# A minibinder against an archaeal NADH dehydrogenase

The binder covers a largely hydrophobic surface of an archaeal NADH dehydrogenase, where strands and loops lie beside a helix and lysines and arginines line the edges. All structures and binding effects described here are computed, and none has been measured.

Target sequence: MLNTIHRTHSPDMILLTGATGFIGSRVLQALSLKNLQVRCLARKQKTSDNPNITYMTGDALDRNSLVAATKGVDTVYYFIHMMGNQPKGEQKRFDVLDRTAIENMVEACKINGVKRIIHLTGMRNPNEKLSHHLKSRKEVEDIIRNSGIDYTIFRASVIIGRGGAAFDILDTVVKKFPVIPVLDWEDTQVQPIFIDDVIKYLVECLGKKETVNKCFDIGCSQVLTYKELIQQYAEELGLKRTFIRIPGSWHRISSMVLGKLSPVDPNVVYWLIESLQNNMVCELNDLNKIFGFEPVSFKESLRRSIIRNNALIR

Starting binder: MEELEEQLELAEELFRLMEEVIREDAEELSGDGGSEEEFEEDLELLEELKEAYAEYFEKQKEKQ

The two are predicted to dock like this:
């Protein structure tokens, strides 16, 4: 008996987009541990010493490259977004590029008979006016859902882990600002989730028929405000922080300051700050019944992130 | 305390950065006709933030 994954329609080849990014690199690592065949889409030629991992040169804005990349592919992990790759002065055009990218991918998938698209996107609550960033993410989701290709979509808010844009901004704010200017977002509600739990959902859904053609809001059980995220992280670090309320007109200045102080791309910072007014609270779902685990608490995710970071620094 | 002195130095660096960013933002918007009022408002907000920091540091000294 083989120790490999067995399914009635098991994927023989997975196309992974965003393989060098925060999510994609961790998904790649988890998939390779399962001896799955993974093709990574890259803009430049790359190679791997792992015989289960291949790279294919392609660009989501080049339809023909995606047709080539999806040949023989059963399942696509779609982790592409254009928010941080825009020339200065063209930040508002990322929604057109994001739409073009997913439209090209869907067309390529249809041509080559790809059976499933697995996607991770931003959480949003239905009765709110959406930021430009969240509108773009909703449009990508709608295109996937209406494509006629089977899908599984996870929606997350603040993902906790080094290298995640939202967490790295939180880390910068807590560590560098003993007096924290808060805008109109301090009471916005979110359900953060630890990166390892996100990866677990993304990988384990491959073997779970119950996740086909479903969208899931993923988050820890706690509903927290952004102010509470900052306060709890400061507590875990032994730091004392205070707040001052300032007018919302400082969104642009705040993003530029944080863009210089944090490792996060300033364009990404700008769009994430724009989204701070949108609540990100999970809809009820049966994830625990399907997956058999609960995400760790926010404090536990912070503790694990701190320990992991200390191990890397030594 | 050594930690307080370090926080004061970081705060001074932060204020210089904020002023630099405010000036860069004003230069990028100089063609809009309204940037001078926004620049003045931004500088006033920076002064309010400096005052909040001064109050924070005063409270830290009282704990020592």
């Amino acid at each position: 008996m083989l120790n490999t994954i067995h399914r009635t329609h098991s994927p023989d080849m997975i196309l992974l987009t965003g393989a060098t990014g925060f999510i994609g690199s961790r998904v790649l690592q988890a998939l390779s541990l399962k001896n799955l065949q993974v093709r990574c889409l890259a803009r430049k030629q790359k190679t791997s010493d792992n015989p289960n991992i291949t790279y294919m040169t392609g660009d989501a804005l080049d339809r023909n490259s995606l047709v080539a990349a999806t040949k023989g592919v059963d399942t696509v992990y779609y982790f592409i977004h254009m928010m941080g790759n825009q020339p200065k002065g063209e930040q508002k055009r990322f929604d057109v590029l994001d739409r073009t990218a997913i439209e090209n991918m869907v067309e390529a998938c249809k041509i080559n008979g790809v059976k499933r698209i697995i996607h991770l996107t931003g959480m949003r609550n239905p009765n709110e006016k959406l930021s430009h960033h969240l509108k773009s993410r909703k449009e990508v989701e709608d295109i996937i859902r209406n494509s006629g290709i089977d899908y599984t979509i996870f929606r997350a808010s603040v993902i906790i882990g080094r290298g995640g844009a939202a967490f790295d901004i939180l880390d910068t704010v807590v560590k560098k600002f003993p007096v924290i200017p808060v805008l109109d977002w301090e009471d916005t509600q979110v359900q953060p989730i630890f990166i390892d739990d996100v990866i677990k959902y993304l990988v384990e859904c491959l073997g779970k028929k119950e996740t086909v053609n479903k969208c899931f809001d993923i988050g820890c059980s706690q509903v927290l405000t952004y102010k509470e995220l900052i306060q709890q992280y400061a507590e875990e670090l032994g730091l004392k922080r205070t707040f001052i309320r300032i007018p919302g007109s400082w969104h642009r200045i705040s993003s530029m300051v944080l863009g210089k102080l944090s490792p996060v791309d300033p364009n990404v910072v700008y769009w994430l700050i724009e989204s701070l007014q949108n609540n990100m609270v999970c809809e009820l779902n049966d994830l625990n019944k399907i997956f058999g685990f609960e995400p760790v608490s926010f404090k536990e995710s912070l503790r694990r992130s701190i320990i992991r970071n200390n191990a890397l620094i030594r | 305390m050594e930690e307080l002195e370090e926080q004061l130095e970081l705060a001074e660096e932060l204020f210089r950065l904020m002023e630099e960013v405010i000036r860069e933002d004003a230069e990028e918007l100089s063609g809009d006709g309204g940037s001078e009022e926004e620049f003045e408002e931004d500088l006033e907000l920076l002064e309010e933030l400096k005052e909040a920091y001064a109050e924070y540091f005063e409270k830290q000294k009282e704990k020592q």

The binder has 64 residues in two helices joined by a loop, so every residue numbered above 64 here is the target's and all others are the binder's. At the start, helix 1 sets Leu14 against Phe177, while Leu17, Val21 and Asp25 follow the target helix from Leu261 to Arg252. Helix 2 runs from Trp250 across to the strand residues Val179 and Ile244.

Each step applies its swaps to the reference, the best design so far, and is judged against it.

## The strands and the neighbouring helix

Step 1 makes the swaps L45M and L49Y. For this variant, predicted affinity for the target rises relative to the starting design. Leu49 only grazes Ile244 and Trp250, whereas Tyr49 lies against both, reaches Val179, Pro181 and Ile246, and hydrogen-bonds to the Val179 backbone, a bond that Tyr53 gives up. Met45 keeps Trp250 and adds Ser249, and Met18 also meets Trp250. Fuller coverage of this hydrophobic patch probably helps, though neither swap is tested alone. Both are carried forward.

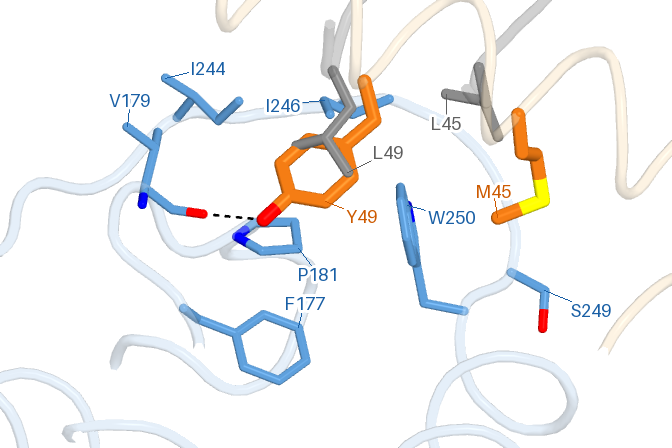
L49Y and L45M near target Val179, Ile244 and Trp250, with old side chains in gray, new ones in orange and target residues in blue. The close-ups each come from a single predicted structure, whose polar contacts are dashed; the discussion ignores those that don't recur across predictions.

Step 2 introduces L29Q and Y56V. The variant is predicted to associate more readily than the reference, and replaces it. Val56 touches Val179 and Thr242 just as tyrosine does, suggesting that a compact side chain is enough there. Gln29 brushes Arg252, where Leu29 has no lasting contact. These small differences do not clearly explain the gain.

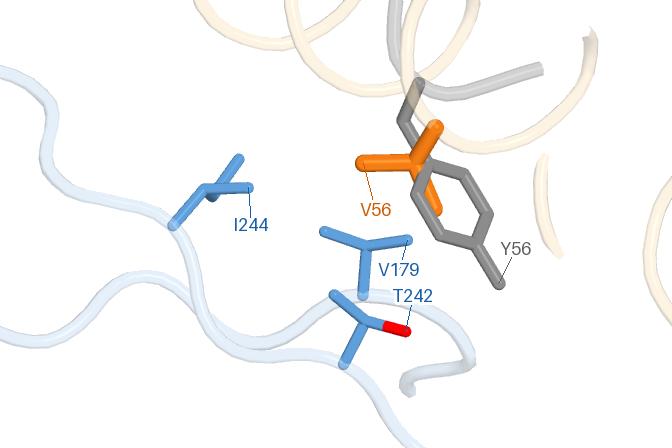
Y56V beside target Val179, Thr242 and Ile244.

Step 3 combines Q7F, L14I and D25Y in helix 1. Interaction with the target is expected to be favoured, and all three swaps are kept. Phe7 stays on Pro178 without glutamine's hydrogen bond to the Lys240 backbone, and Ile14 stays on Phe177. Tyr25 rests against Arg252, giving up aspartate's salt bridge and its contact with Met256. Elsewhere, Glu2 leaves Leu239 and Arg241, while Glu20 pairs with Lys260 and Glu38 with Arg252. The benefit may come from ring packing, the rearranged salt bridges or both.

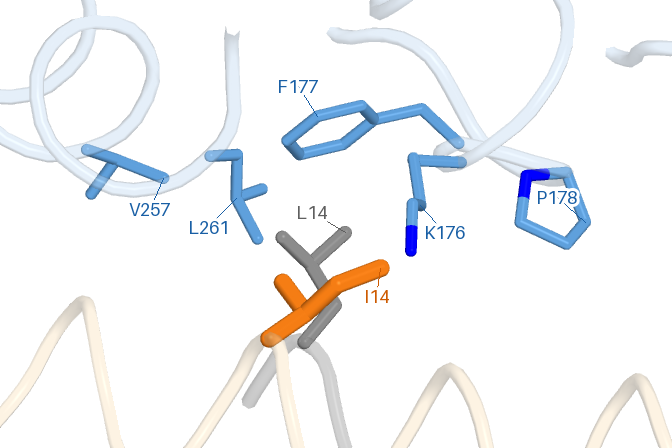
L14I with target Phe177, Pro178 and Leu261.

## Helix 2 across the strands

Step 4 makes D42N and V56W. Predicted affinity falls sharply, and the reference stands. Asn42 keeps Ile253 but lacks the charge for Asp42's salt bridge to Arg252, and the Glu38 bridge goes too. Trp56 keeps Val179 and trades Thr242 for Pro178, which Leu10 no longer touches. Lost charge pairing and crowding near the proline are both plausible causes.

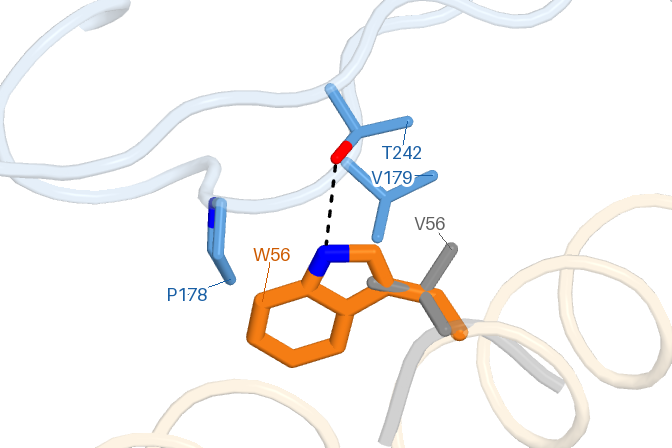
V56W with target Pro178, Val179 and Thr242.

Step 5 pairs E48Q with Y49I. The variant is modelled to associate about as readily as the reference, and is not adopted. Gln48 lets go of Ile246. Ile49 keeps only Ile246 and Trp250, with no backbone hydrogen bond, and Glu38 and Asp42 lose their bridges to Arg252. New packing of Val21 and Tyr25 on Ile253, and of Ile22 on Trp250, may compensate. Tyr49 therefore looks replaceable in this setting, despite its broad reach.

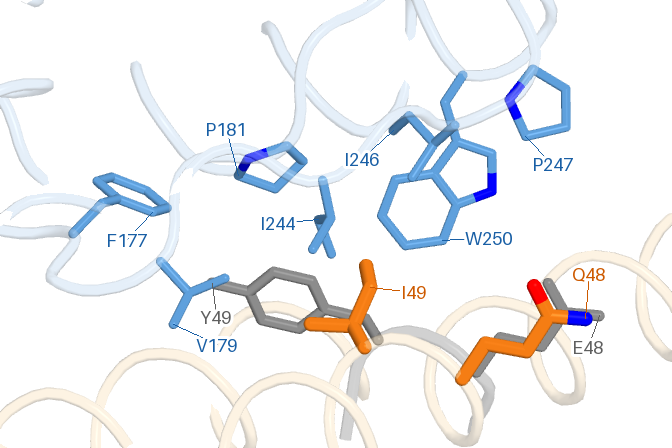
Y49I and E48Q among target Val179, Ile244, Ile246 and Trp250.

## The charged edges

Step 6 introduces E13H and Y25R in helix 1. Interaction is predicted to be disfavoured, so neither is kept. His13 touches Leu261 as glutamate does. Arg25 remains against Arg252 but brings a positive charge where tyrosine is neutral, and the Glu38 and Glu20 salt bridges disappear. Repulsion along this basic edge is a likely contributor.

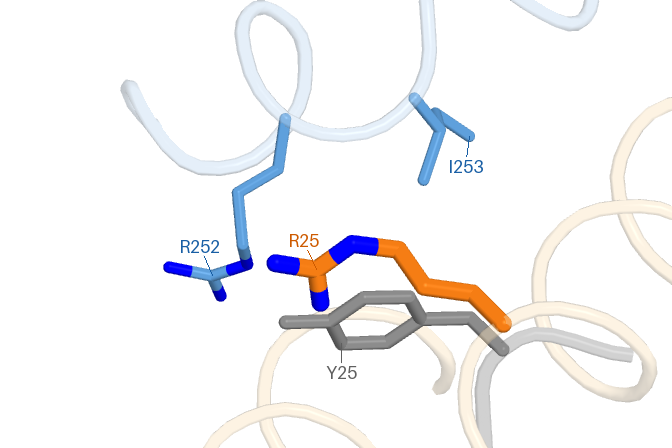
Y25R beside target Arg252 and Ile253.

Step 7 combines A11N in helix 1, G33D in the loop and Q60E in helix 2. Computed affinity falls relative to the reference, which is retained. Glu60 turns a glancing contact with Lys240 into a salt bridge, while positions 11 and 33 have no stable target contact before or after. The contacts do not explain the loss. The cost may lie within the binder, since asparagine suits helices less than alanine does and glycine eases tight turns.

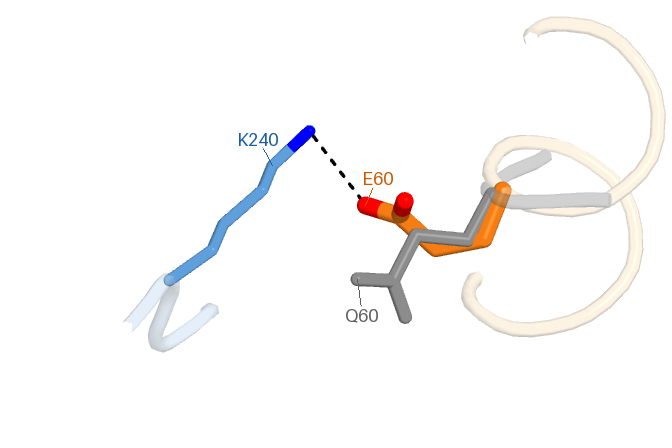
Q60E beside target Lys240.

## Around Phe177, Val179 and Ile244

Step 8 makes E13Q, I14M and E48N. The variant is predicted to associate far less readily and is set aside. Met14 reaches beyond Phe177 to Pro178, but Gln13 leaves Leu261 and Asn48 only skims Ile246. Leu10 also parts from Lys176, Glu20 from Lys260 and Tyr53 from Pro178. The longer methionine may unsettle its neighbours, though its effect cannot be separated from the removal of two acids facing a basic target.

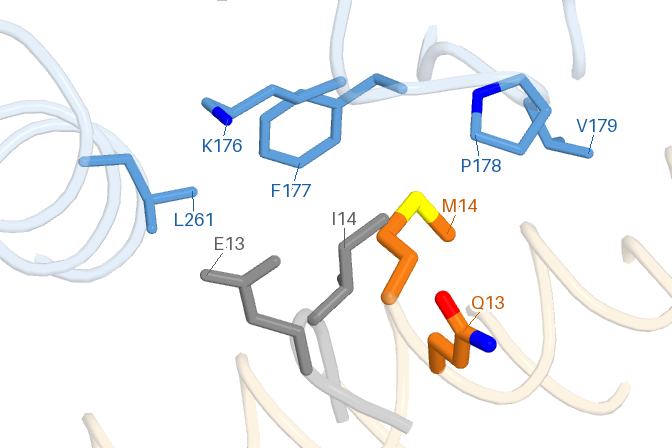
I14M and E13Q with target Phe177, Pro178 and Leu261.

Step 9 pairs E48D with A52F in helix 2. Interaction is expected to be strongly disfavoured, and the reference holds. The shorter Asp48 misses Ile246, while Phe52 adds Val179 to alanine's contact with Ile244. Met45 comes away from Gly248 and Ser249. Because step 5 loses the contact at position 48 without net cost, suspicion falls more on the bulky ring, which may prop the helix off the surface.

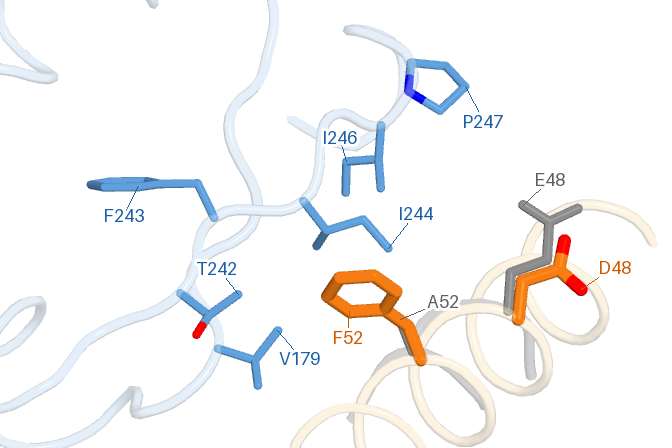
A52F and E48D with target Val179, Ile244 and Ile246.

Step 10 combines Y49I with Y53N. Predicted affinity drops steeply, and both swaps are discarded. In the reference, Tyr49 spans Val179 to Trp250 and Tyr53 covers Pro178 and Val179. The variant cannot be placed reliably on the target, so its contacts are unknown. Since Y49I is tolerated in step 5, the trouble may be Asn53 or the removal of both rings at once.

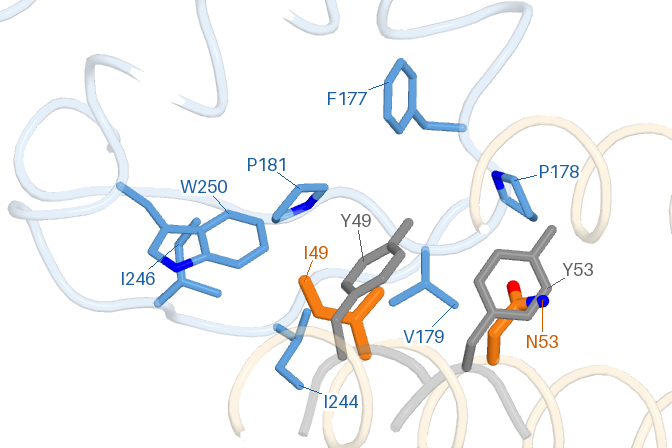
Y49I and Y53N with target Pro178, Val179, Ile244 and Trp250.

## From Pro178 to Lys260

Step 11 introduces F7G and E24R in helix 1. The variant is computed to associate less readily and is not kept. Gly7 has no side chain to cover Pro178, and Arg24 replaces a salt bridge to Lys260 with a like charge. The binder shifts, drawing Leu10 off Pro178 and Val21 off Val257 and Lys260, while Ile14 and Met18 find new contacts on the target helix. Lost packing and repulsion could each contribute.

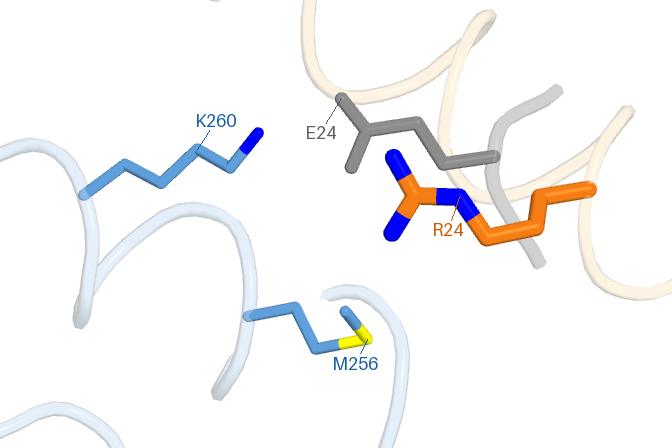
E24R near target Met256 and Lys260.

Step 12 makes L17G, E48R and Y53Q. Interaction is predicted to be heavily disfavoured, leaving the reference in place. Gly17 abandons leucine's contacts with Val257, Lys260 and Leu261, and Gln53 keeps Val179 but not Pro178. Met18 loses Trp250, and Glu20 its salt bridge. Arg48 stays on Ile246 and adds a hydrogen bond to the Pro247 backbone. Glycine plausibly leaves a hydrophobic gap and loosens helix 1, but it is not tested alone.

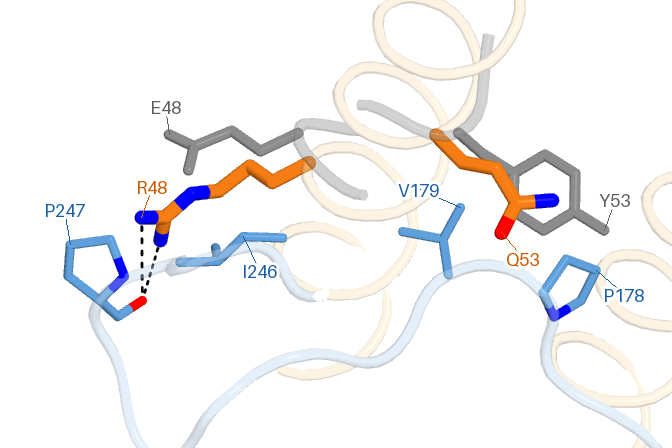
E48R and Y53Q with target Pro178, Val179, Ile246 and Pro247.

Step 13 pairs E20R with A52S. Modelled affinity falls, so the reference is unchanged. Arg20 finds no lasting partner in place of the salt bridge to Lys260. Ser52 still touches Ile244, but brings a hydroxyl to a nonpolar neighbour. Either change could account for the decline.

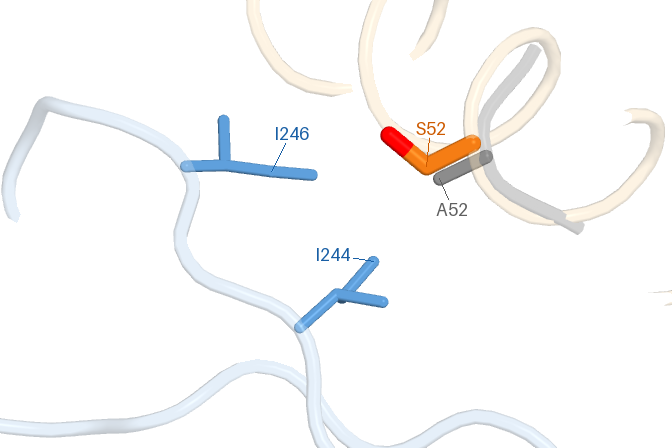
A52S beside target Ile244 and Ile246.

Step 14 introduces L10R and E20D in helix 1. The variant is expected to associate less readily and is dropped. Arg10 retains leucine's contacts with Lys176 and Pro178 but puts a positive charge by the lysine. Asp20 is still acidic yet no longer bridges to Lys260, suggesting that reach matters as well as charge. Helix 2 also sheds contacts with Ile246, Ser249 and Trp250.

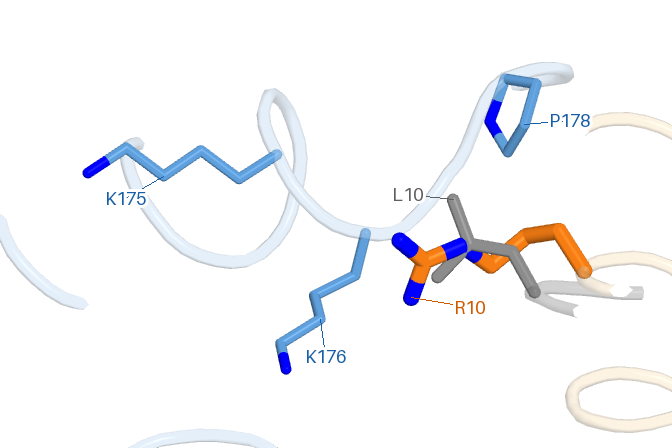
L10R near target Lys175, Lys176 and Pro178.

## The Pro178 and Lys240 loops

Step 15 combines Y53T with Q60E in helix 2. Interaction is predicted to be favoured, and the variant becomes the reference. Thr53 keeps Val179 and releases Pro178, while Glu60, like glutamine, only grazes Lys240, without the salt bridge seen in step 7. The contacts offer no clear explanation. A smaller side chain may let the helix settle, or the added negative charge may suit this basic surface.

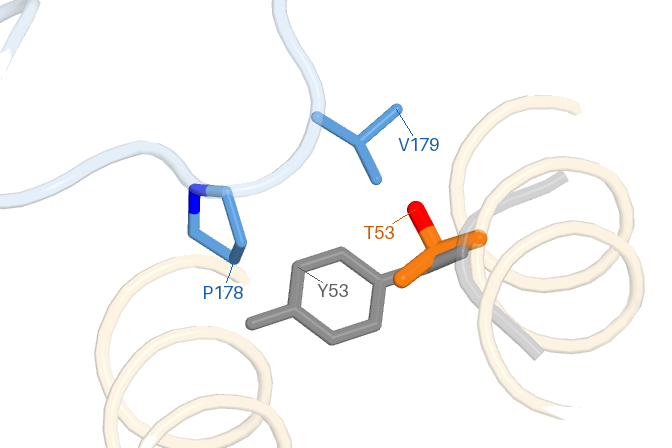
Y53T beside target Pro178 and Val179.

Step 16 makes L10Y and L17R. Predicted affinity falls far below that of the new reference, and neither swap is kept. Leu10 normally lies on Lys176 and Pro178, and Leu17 on Val257 and Leu261, but the variant yields no dependable bound arrangement to compare. A charge at the hydrophobic position 17 is a reasonable suspect, as is extra bulk at position 10.

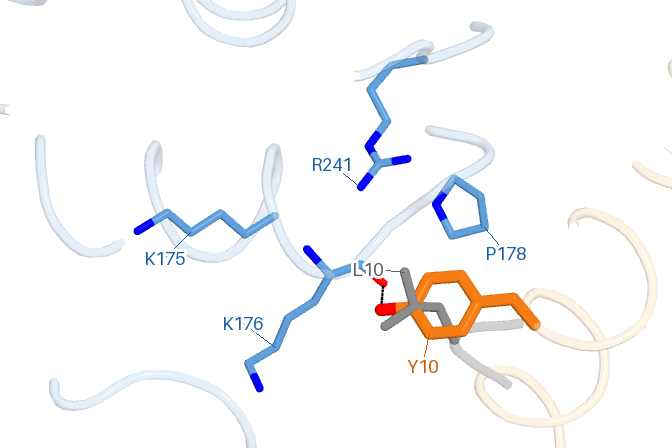
L10Y with target Lys176, Pro178 and Arg241.

Step 17 introduces E9R, A11N and V56W. The variant is modelled to associate much less readily and is rejected. Position 9 stays clear of the target, and Asn11 sits more firmly on Pro178 than alanine does. Trp56 keeps valine's contacts and adds Pro178 and a hydrogen bond to Thr242. However, Phe7 trades Val179 for Arg241, Lys63 approaches the like-charged Lys240, and Leu10 loses Pro178, as in step 4. That repetition suggests crowding by tryptophan, although other swaps accompany it both times.

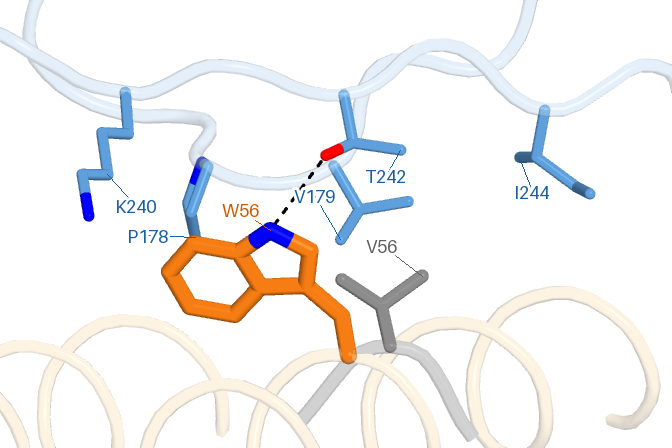
V56W among target Pro178, Val179, Lys240 and Thr242.

## The whole interface

The best design is the one from step 15, carrying Q7F, L14I, D25Y, L29Q, L45M, L49Y, Y53T, Y56V and Q60E. It is predicted to bind far better than the start, and its interface is modelled with confidence.

Final binder: MEELEEFLELAEEIFRLMEEVIREYAEEQSGDGGSEEEFEEDLEMLEEYKEATAEVFEKEKEKQ

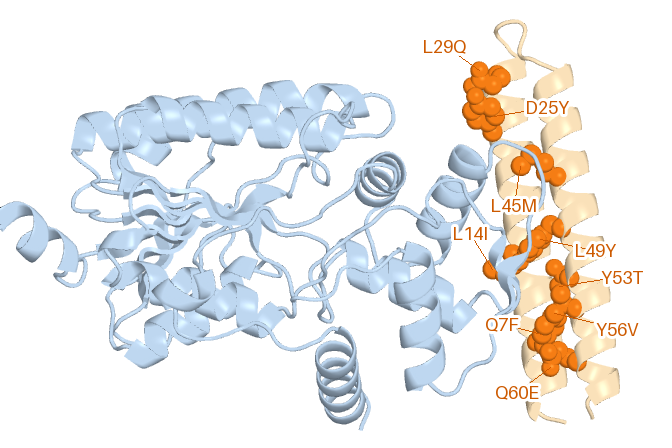
The final complex, with the target in pale blue, the binder in pale orange and side chains that differ from the start as orange spheres.

The predictions favour a hydrophobic centre bordered by acids, although every step changes several residues, so individual preferences remain inferences. On helix 1, that means Phe7 and Leu10 over Pro178, Ile14 on Phe177, and nonpolar residues at 17, 18, 21 and 22 along the target helix, with Tyr25 against Arg252. On helix 2, it means Met45 and a sizeable hydrophobic residue at 49 around Trp250, followed by compact side chains over the strands: Ala52, Thr53 and Val56. At the edges, glutamates at 20 and 24 reach Lys260, while Glu38 and Asp42 pair with Arg252.

The predictions argue against positive charges facing Lys176, Arg252 or Lys260, shortening or neutralising the bridging acids, glycine in place of packing residues, and large rings at 52 or 56. An added hydrogen bond or salt bridge does not by itself signal a better design, so each swap is best judged together with what its neighbours lose.